# Mutating a minibinder against an Enterococcus HK97 gp10 family protein

The starting design is a 67-residue minibinder that lays two helices and a trailing loop against its target, an HK97 gp10 family phage protein from Enterococcus. All structures and binding outcomes here are predictions, with no experimental measurements behind them.

Target sequence: MKVSLGYKGVDELLKHLEEAVTLRDVQMVVKTNGAELTKRMQEKARFNGHWEGDVFVHPTGFTRRSIRMWLLEGGFVAQVGPQSDYSPYLEYGTRFMSAQPFVGPAFNVQKAIFMKDMQRLFK

Starting binder sequence: MSRQVRRAVRAFLRQYAELKRLARERKRRGTLTPEEYRRAARAYQRLLDAAEAWFDHGMSGSGRPPQ

Structure prediction before any mutation:
Amino acid sequence: MKVSLGYKGVDELLKHLEEAVTLRDVQMVVKTNGAELTKRMQEKARFNGHWEGDVFVHPTGFTRRSIRMWLLEGGFVAQVGPQSDYSPYLEYGTRFMSAQPFVGPAFNVQKAIFMKDMQRLFK
Amino acid sequence: MSRQVRRAVRAFLRQYAELKRLARERKRRGTLTPEEYRRAARAYQRLLDAAEAWFDHGMSGSGRPPQ
Repeated sequence: MKVSLGYKGVDELLKHLEEAVTLRDVQMVVKTNGAELTKRMQEKARFNGHWEGDVFVHPTGFTRRSIRMWLLEGGFVAQVGPQSDYSPYLEYGTRFMSAQPFVGPAFNVQKAIFMKDMQRLFK
Repeated sequence: MSRQVRRAVRAFLRQYAELKRLARERKRRGTLTPEEYRRAARAYQRLLDAAEAWFDHGMSGSGRPPQ
């Protein structure tokens, strides 16, 4: 991501950073975005059933319910993802089932939000 | 958790510390030199680059529990 600031923009950033921005604020951005990503993955994890031979396999919701967040490295890392062995098949599809991505799309949306939150934190 | 995540977090924190140092110098001296403002601009860009790498590696959808 490329950011261009003039001297006035840099000066205002430094003033704000001295007055307001702490590492706890950064940790809060991480925690909040992790929670939002978890919810977004869960919302996108709405799957259709599929056929395996002549048997229709109904969705169970297990992969959606398996999505969890862990806060790591003293709050500077949030790891979010499904705990189901089935998640790669849902994300990328199989010979018998069209892809129903949920991790990638949620991740892409949340990345834009995370970067905006980080920039806003320093303005 | 990968080495890439830890590297990105360290890079972020290093740039944050540099920006805080420059902010304190600015407050103490009332201004910075043009070179110091350029250093701050570069540190901010590196901080955002590290945040992006951090997100890419640290918020992956791997699905495996961390240690």

On the binder's first helix, Phe12 rests against target Val26 and Met118, while Tyr16 and Lys20 hydrogen-bond to the target backbone around Val21. On the second, Tyr37, Tyr44 and Leu48 cover hydrophobic residues near the target's N-terminus, and Glu52 and Asp56 form salt bridges with target Lys111. Binder Trp54 and Phe55 meet a surface that includes target Phe76, Phe107 and Phe114, and Met59 reaches from the loop to target Leu37.

Each trial mutates the current lead, the best design so far, which is initially this starting sequence.

## Trial 1: L47P

Compared with the current lead, L47P produces looser predicted binding. Binder Leu47 sits in the second helix against target Phe122, and with proline there the complex cannot be placed reliably. Proline lacks the backbone amide hydrogen that helical bonding needs, so it probably disturbs the helix. Leucine stays.

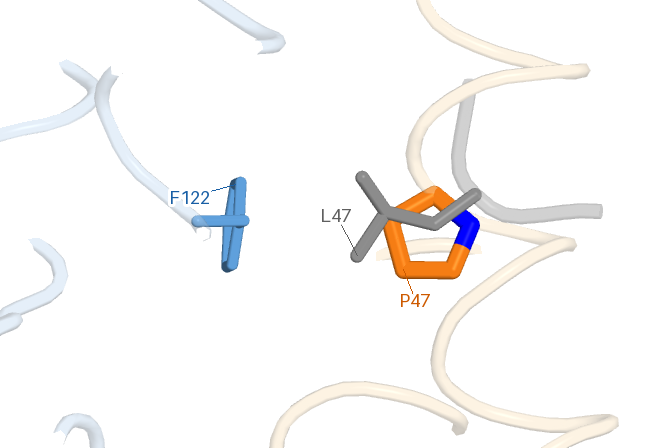
L47P beside target Phe122, with the old side chain in gray, the new one in orange and the target in blue. Throughout, dashed lines are the polar contacts of just the one model drawn; the text counts only contacts that most of the models share.

## Trial 2: E52K and F55Y

With E52K and F55Y, predicted binding deteriorates. Binder Glu52 pairs with target Lys111, and binder Phe55 lies against target Phe107 and Phe114. The variant has no dependable binding geometry to inspect. Repulsion between lysines and burial of a hydroxyl are both plausible costs, but the trial cannot separate them. Neither mutation is kept.

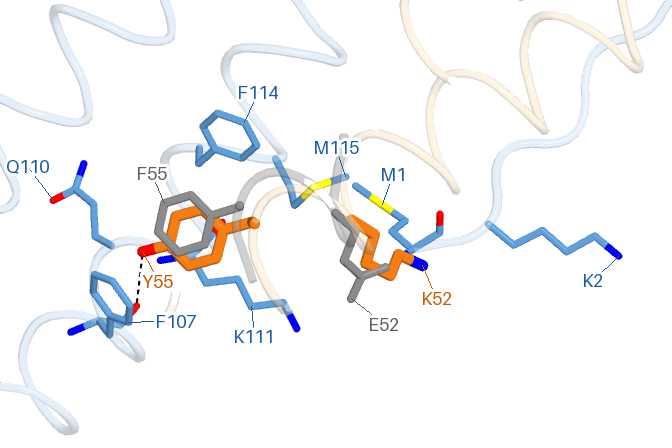
E52K and F55Y among target residues including Phe107, Lys111 and Phe114.

## Trial 3: E52Y

The E52Y binder is predicted to bind much like the current lead. Tyrosine gives up the salt bridge to target Lys111 and the hydrogen bond to the backbone of target Met1, but still leans on target Lys111 and Met115. Those polar bonds seem dispensable, perhaps because the ring's packing compensates. Glu52 remains in the binder.

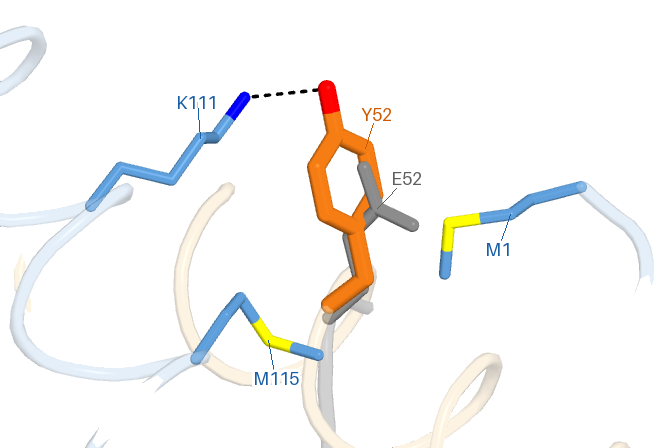
E52Y with target Met1, Lys111 and Met115.

## Trial 4: K27R

Carrying K27R, the binder is essentially unchanged in modelled binding. Its Lys27, on the first helix, already touches target Glu18, and arginine adds a salt bridge. Elsewhere, binder Gly61 gains a backbone hydrogen bond to target Val80, while binder Arg26 leaves target Lys15. Charge pairs compete with water, which may explain the lack of gain. The mutation is not kept.

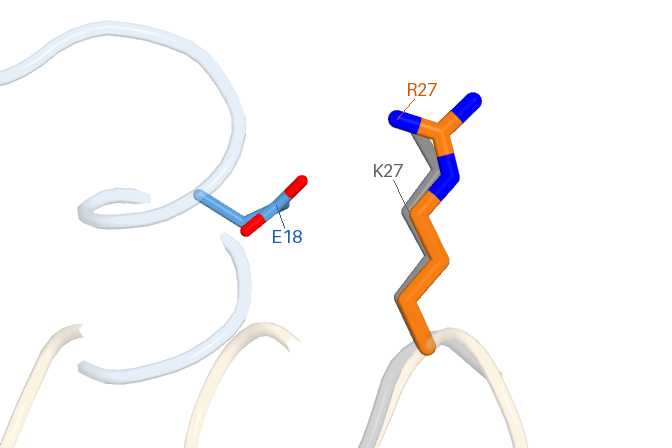
K27R next to target Glu18.

## Trial 5: R64K

For R64K, the computed verdict is inconsequential. Arg64, in the binder's trailing loop, has no consistent partner. The lysine variant makes a backbone hydrogen bond to target Gln79, while binder Tyr44 loses contact with target Val3. The exchange brings no evident advantage, and the current lead stands.

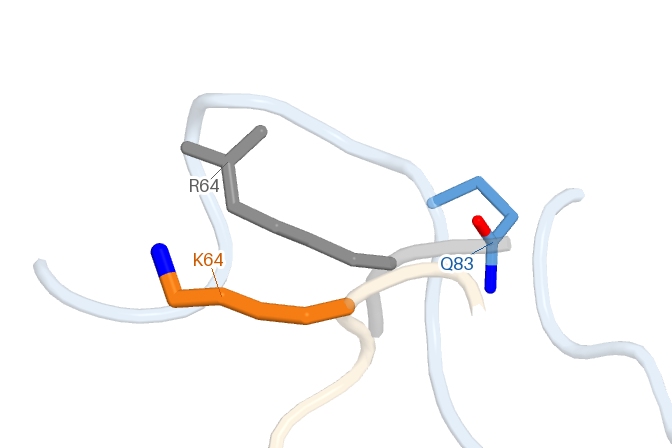
R64K shown with target Gln83.

## Trial 6: F12W

F12W produces predicted binding about equivalent to the current lead's. The larger ring keeps target Val26 and Met118 and also reaches Phe122. Contacts shift along the first helix, however: binder Leu22 finds target Leu14, but binder Leu13 and Leu19 lose target Phe76 and Leu17, respectively. Gains and losses may cancel, and phenylalanine stays.

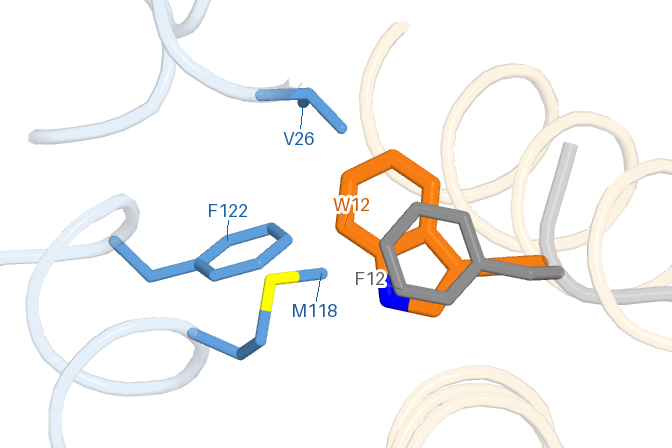
F12W against target Val26, Met118 and Phe122.

## Trial 7: R6K

With R6K, predicted binding holds steady. Binder Arg6, early in the first helix, forms a salt bridge with target Glu73, whereas lysine only grazes it. Binder Met1 picks up target Leu72. The bridge appears to contribute little, and the mutation is set aside.

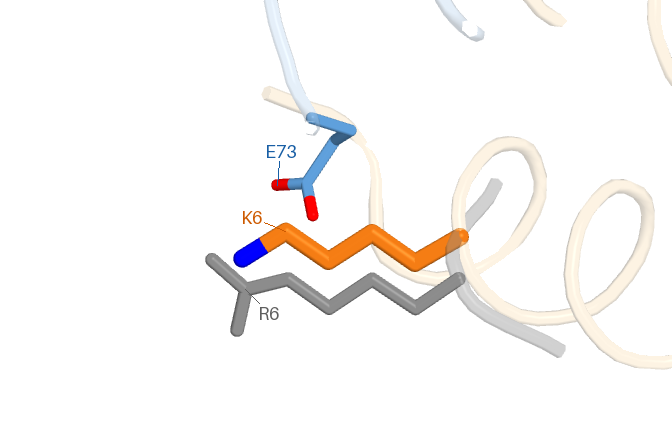
R6K near target Glu73.

## Trial 8: S60H

The S60H binder is expected to bind about as tightly as the current lead. Ser60, in the binder's loop, scarcely reaches target Val80 and Phe107. Histidine does settle against Phe107, and binder Lys27 gains a salt bridge to target Glu18. The cost of putting a polar ring on a nonpolar surface may offset the added contact. Histidine is not adopted.

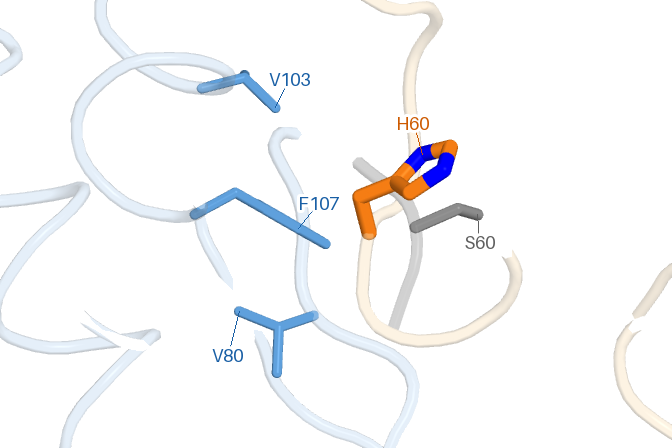
S60H with target Val80, Val103 and Phe107.

## Trial 9: V9M and R38F

Carrying V9M and R38F, the binder shows no clear change in predicted binding. Its Val9 only brushes target Phe76 and Val77, while the longer methionine lies against Glu73 and Phe76. Neither arginine nor phenylalanine at binder position 38 engages the target consistently, and binder Trp54 loses target Met118. Both mutations are dropped.

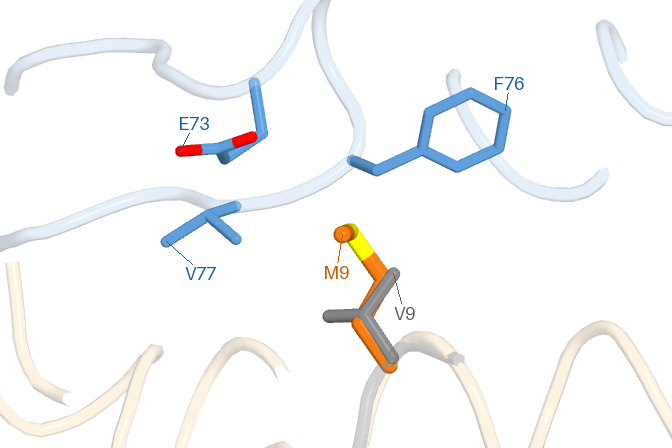
V9M beside target Glu73, Phe76 and Val77.

## Trial 10: S60V

The computed verdict on S60V is beneficial. Where serine made only glancing contact, valine rests on target Phe107, with no contact changes elsewhere. Histidine reached the same ring without benefit, so the likely advantage is valine's compact, nonpolar character. This variant becomes the current lead.

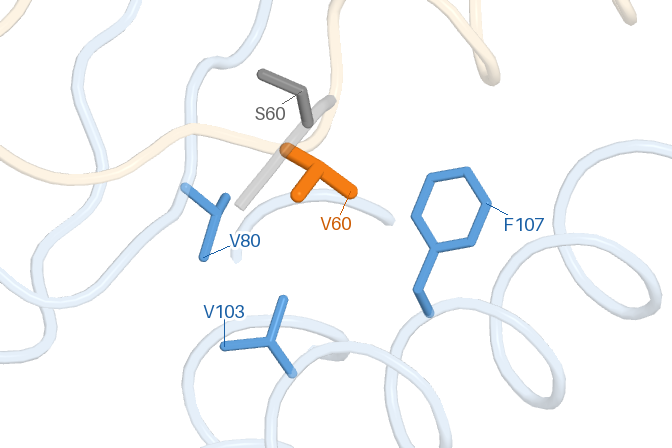
S60V with target Val80, Val103 and Phe107.

## Trial 11: F55L

F55L produces tighter predicted binding than the current lead. Near the end of the second helix, leucine keeps target Phe107 and Phe114 and trades Gln110 and Lys111 for Met115. Neighbours adjust too: binder Trp54 gains target Phe114, and binder Leu48 replaces Ala51 against target Met115. A smaller hydrophobic side chain may let the helix seat better. F55L is carried forward with S60V.

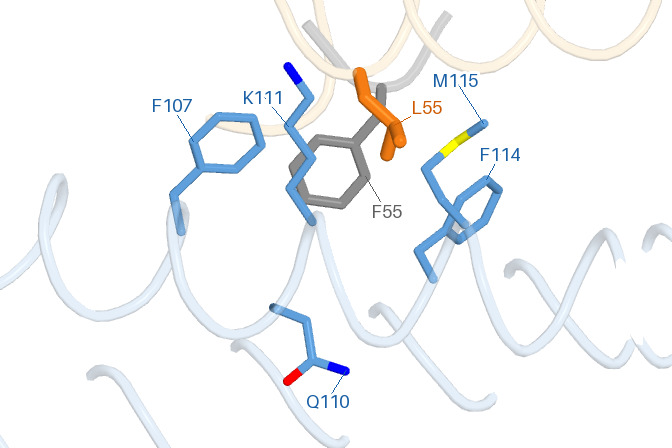
F55L among target Phe107, Gln110, Lys111, Phe114 and Met115.

## Trial 12: L19Q and R24K

With L19Q and R24K, predicted binding deteriorates sharply. Local contacts on the first helix do not explain this: position 19 still meets target Leu17, and position 24 still skims target Glu18. Glutamine may be a poor partner for leucine, and farther away binder Leu55 loses target Phe107 and binder Gly58 loses its hydrogen bond to target Gln79. Neither mutation can be blamed alone, and both are discarded.

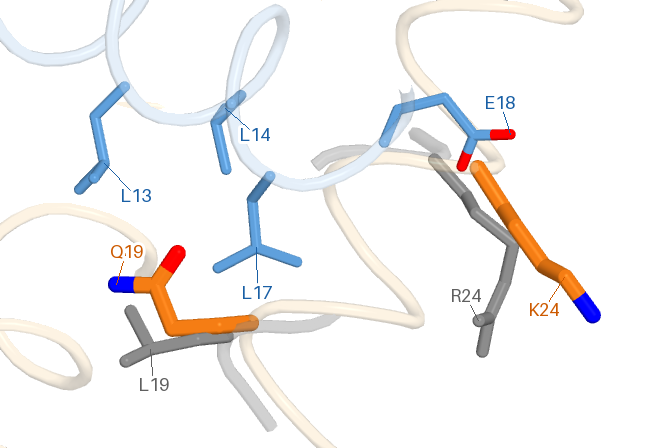
L19Q and R24K alongside target Leu13, Leu14, Leu17 and Glu18.

## Trial 13: L48K

The L48K binder is predicted to bind far more loosely. From the second helix, its Leu48 touches target Val3, Met115 and Gln119, spanning the target's two terminal regions. Lysine holds none of these contacts, and binder Tyr44 also loses target Val3. This largely nonpolar site probably cannot accommodate a charge. Leucine is retained.

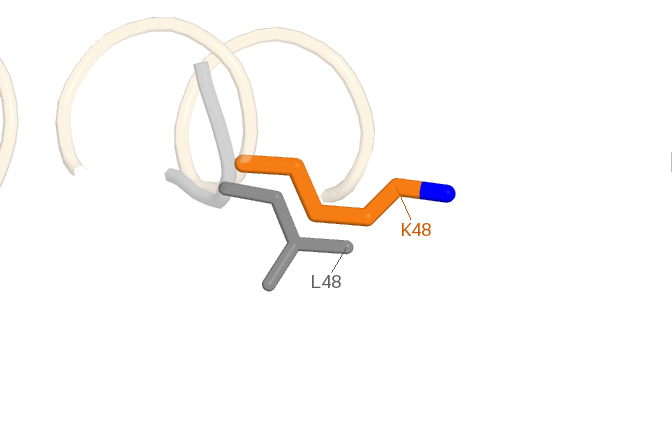
L48K, with the old binder overlaid on the new pose and no target residue near enough to draw.

## Trial 14: K20Q

Carrying K20Q, the binder is about unchanged in computed binding. Its Lys20 donates hydrogen bonds to the backbone of target Leu17 and Val21. Glutamine loses both but still lies against Leu17, suggesting that these bonds add little net stability. The current lead is kept.

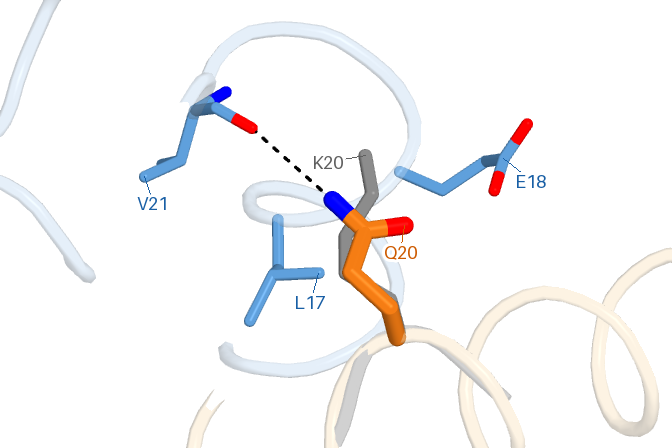
K20Q near target Leu17, Glu18 and Val21.

## Trial 15: W54R and V60S

For W54R with V60S, the predicted verdict is strongly detrimental. Binder Trp54 contacts target Val30, Val77 and Phe114. Arginine keeps Phe114 and hydrogen-bonds to the backbone of target Phe76, but leaves both valines. Serine at binder position 60 gives up target Val103 and Phe107 for a backbone bond to Pro82.

The new hydrogen bonds apparently cannot repay the lost hydrophobic packing. Because V60S reverses an earlier gain, arginine's own share is unknown. Neither is kept.

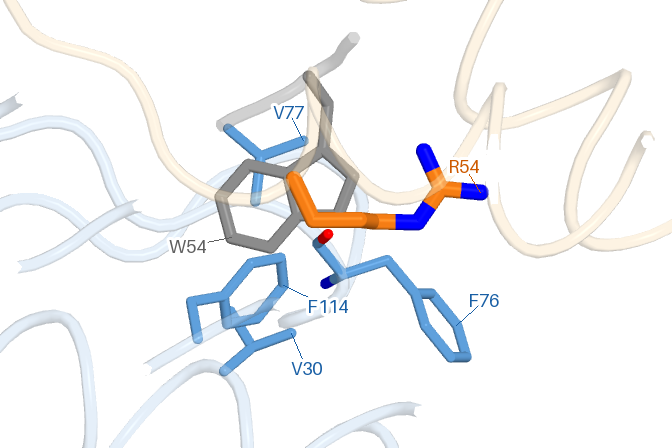
W54R, with the old binder overlaid on the new pose, beside target Val30, Phe76, Val77 and Phe114.

## Trial 16: M59L

M59L produces much looser modelled binding than the current lead. Binder Met59 nestles against target Asn33, Leu37 and Phe107. Leucine preserves the backbone hydrogen bond to target Val80 but exchanges those partners for Ala78. In the binder, neighbouring Gly58 and Val60 also lose target Gln79 and Val103, respectively. Both side chains are hydrophobic, so methionine's longer, unbranched shape probably matters. It stays.

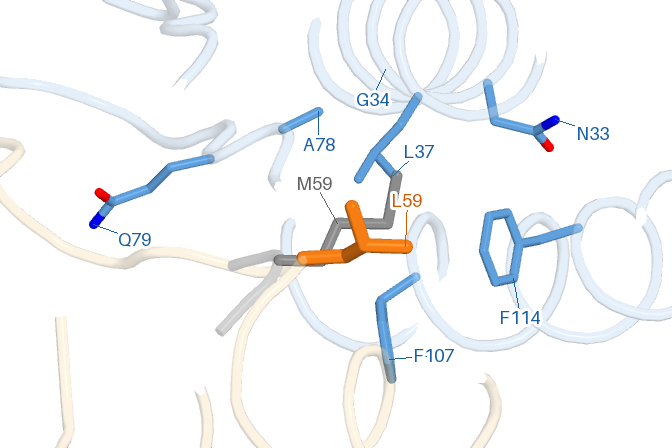
M59L among target residues including Asn33, Leu37, Ala78 and Phe107.

## Trial 17: Y16F and W54M

With Y16F and W54M, predicted binding improves greatly. Without its hydroxyl, binder residue 16 rests against target Val21 instead of hydrogen-bonding to its backbone, and keeps target Thr22, Leu23 and Phe122. Binder Met54 gives up tryptophan's contacts and only grazes target Phe76, while binder Leu55 gains target Lys111.

These contacts do not explain so large a gain. Removing a partly buried hydroxyl or relieving crowding could contribute, but neither mutation is tested alone. Both enter the current lead.

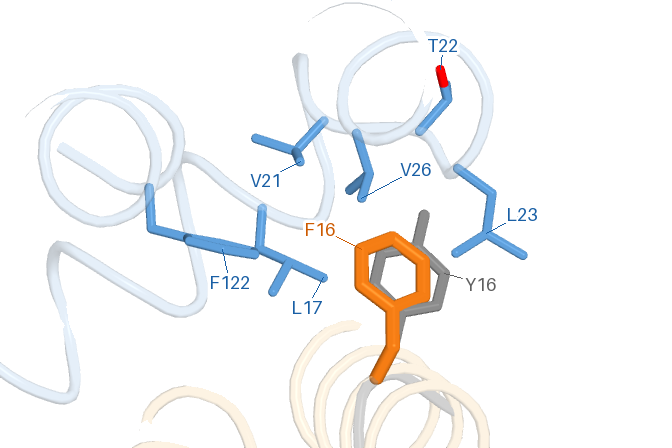
Y16F with target residues including Val21, Thr22, Leu23 and Phe122.

## Trial 18: D49E

The D49E binder is predicted to bind much as the current lead does. On the second helix, either acid makes only marginal contact with target Met1, so the extra methylene seems to find nothing useful. Aspartate stays.

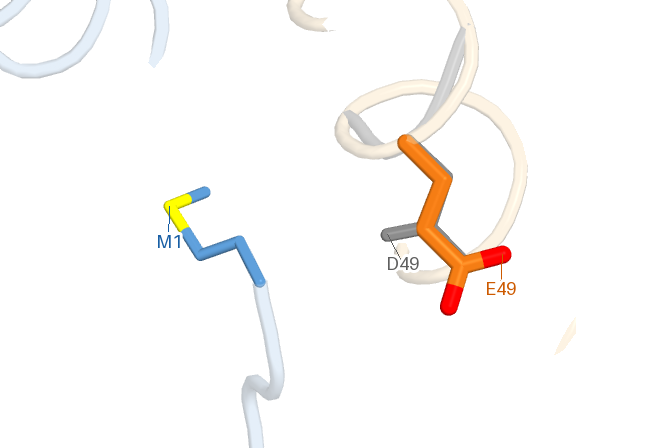
D49E near target Met1.

## The final design: Y16F, W54M, F55L and S60V

The overall best design comes from trial 17 and carries these four mutations. It is predicted to bind far better than the start, and its interface is modelled with confidence.

Final binder sequence: MSRQVRRAVRAFLRQFAELKRLARERKRRGTLTPEEYRRAARAYQRLLDAAEAMLDHGMVGSGRPPQ

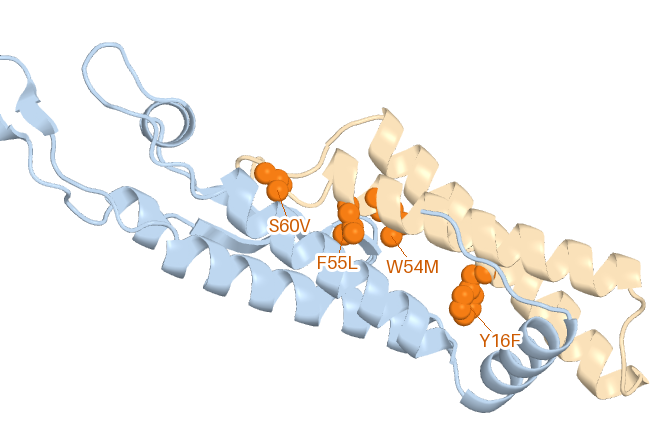
The final complex, with the target in pale blue, the binder in pale orange and the side chains that differ from the start as orange spheres.

## What this target wants from a binder

The predictions favor nonpolar side chains of well-matched shape. In the binder, that means leucine at 48 against target Val3, leucine at 55 against target Phe107, Phe114 and Met115, methionine at 59 reaching target Leu37, and valine at 60 against target Val103 and Phe107. Phenylalanine at 16 and methionine at 54 are favored as a pair. Binder Tyr37 and Tyr44 also make broad contacts, although no trial tests them.

Individual salt bridges and hydrogen bonds at binder positions 6, 20, 27 and 52 come and go with little predicted effect. The predictions disfavor proline at helical position 47, lysine at 48 and branched leucine at 59, along with the pairs E52K with F55Y, L19Q with R24K, and W54R with V60S. Overall, they reward a close hydrophobic fit more than added bulk or extra polar bonds.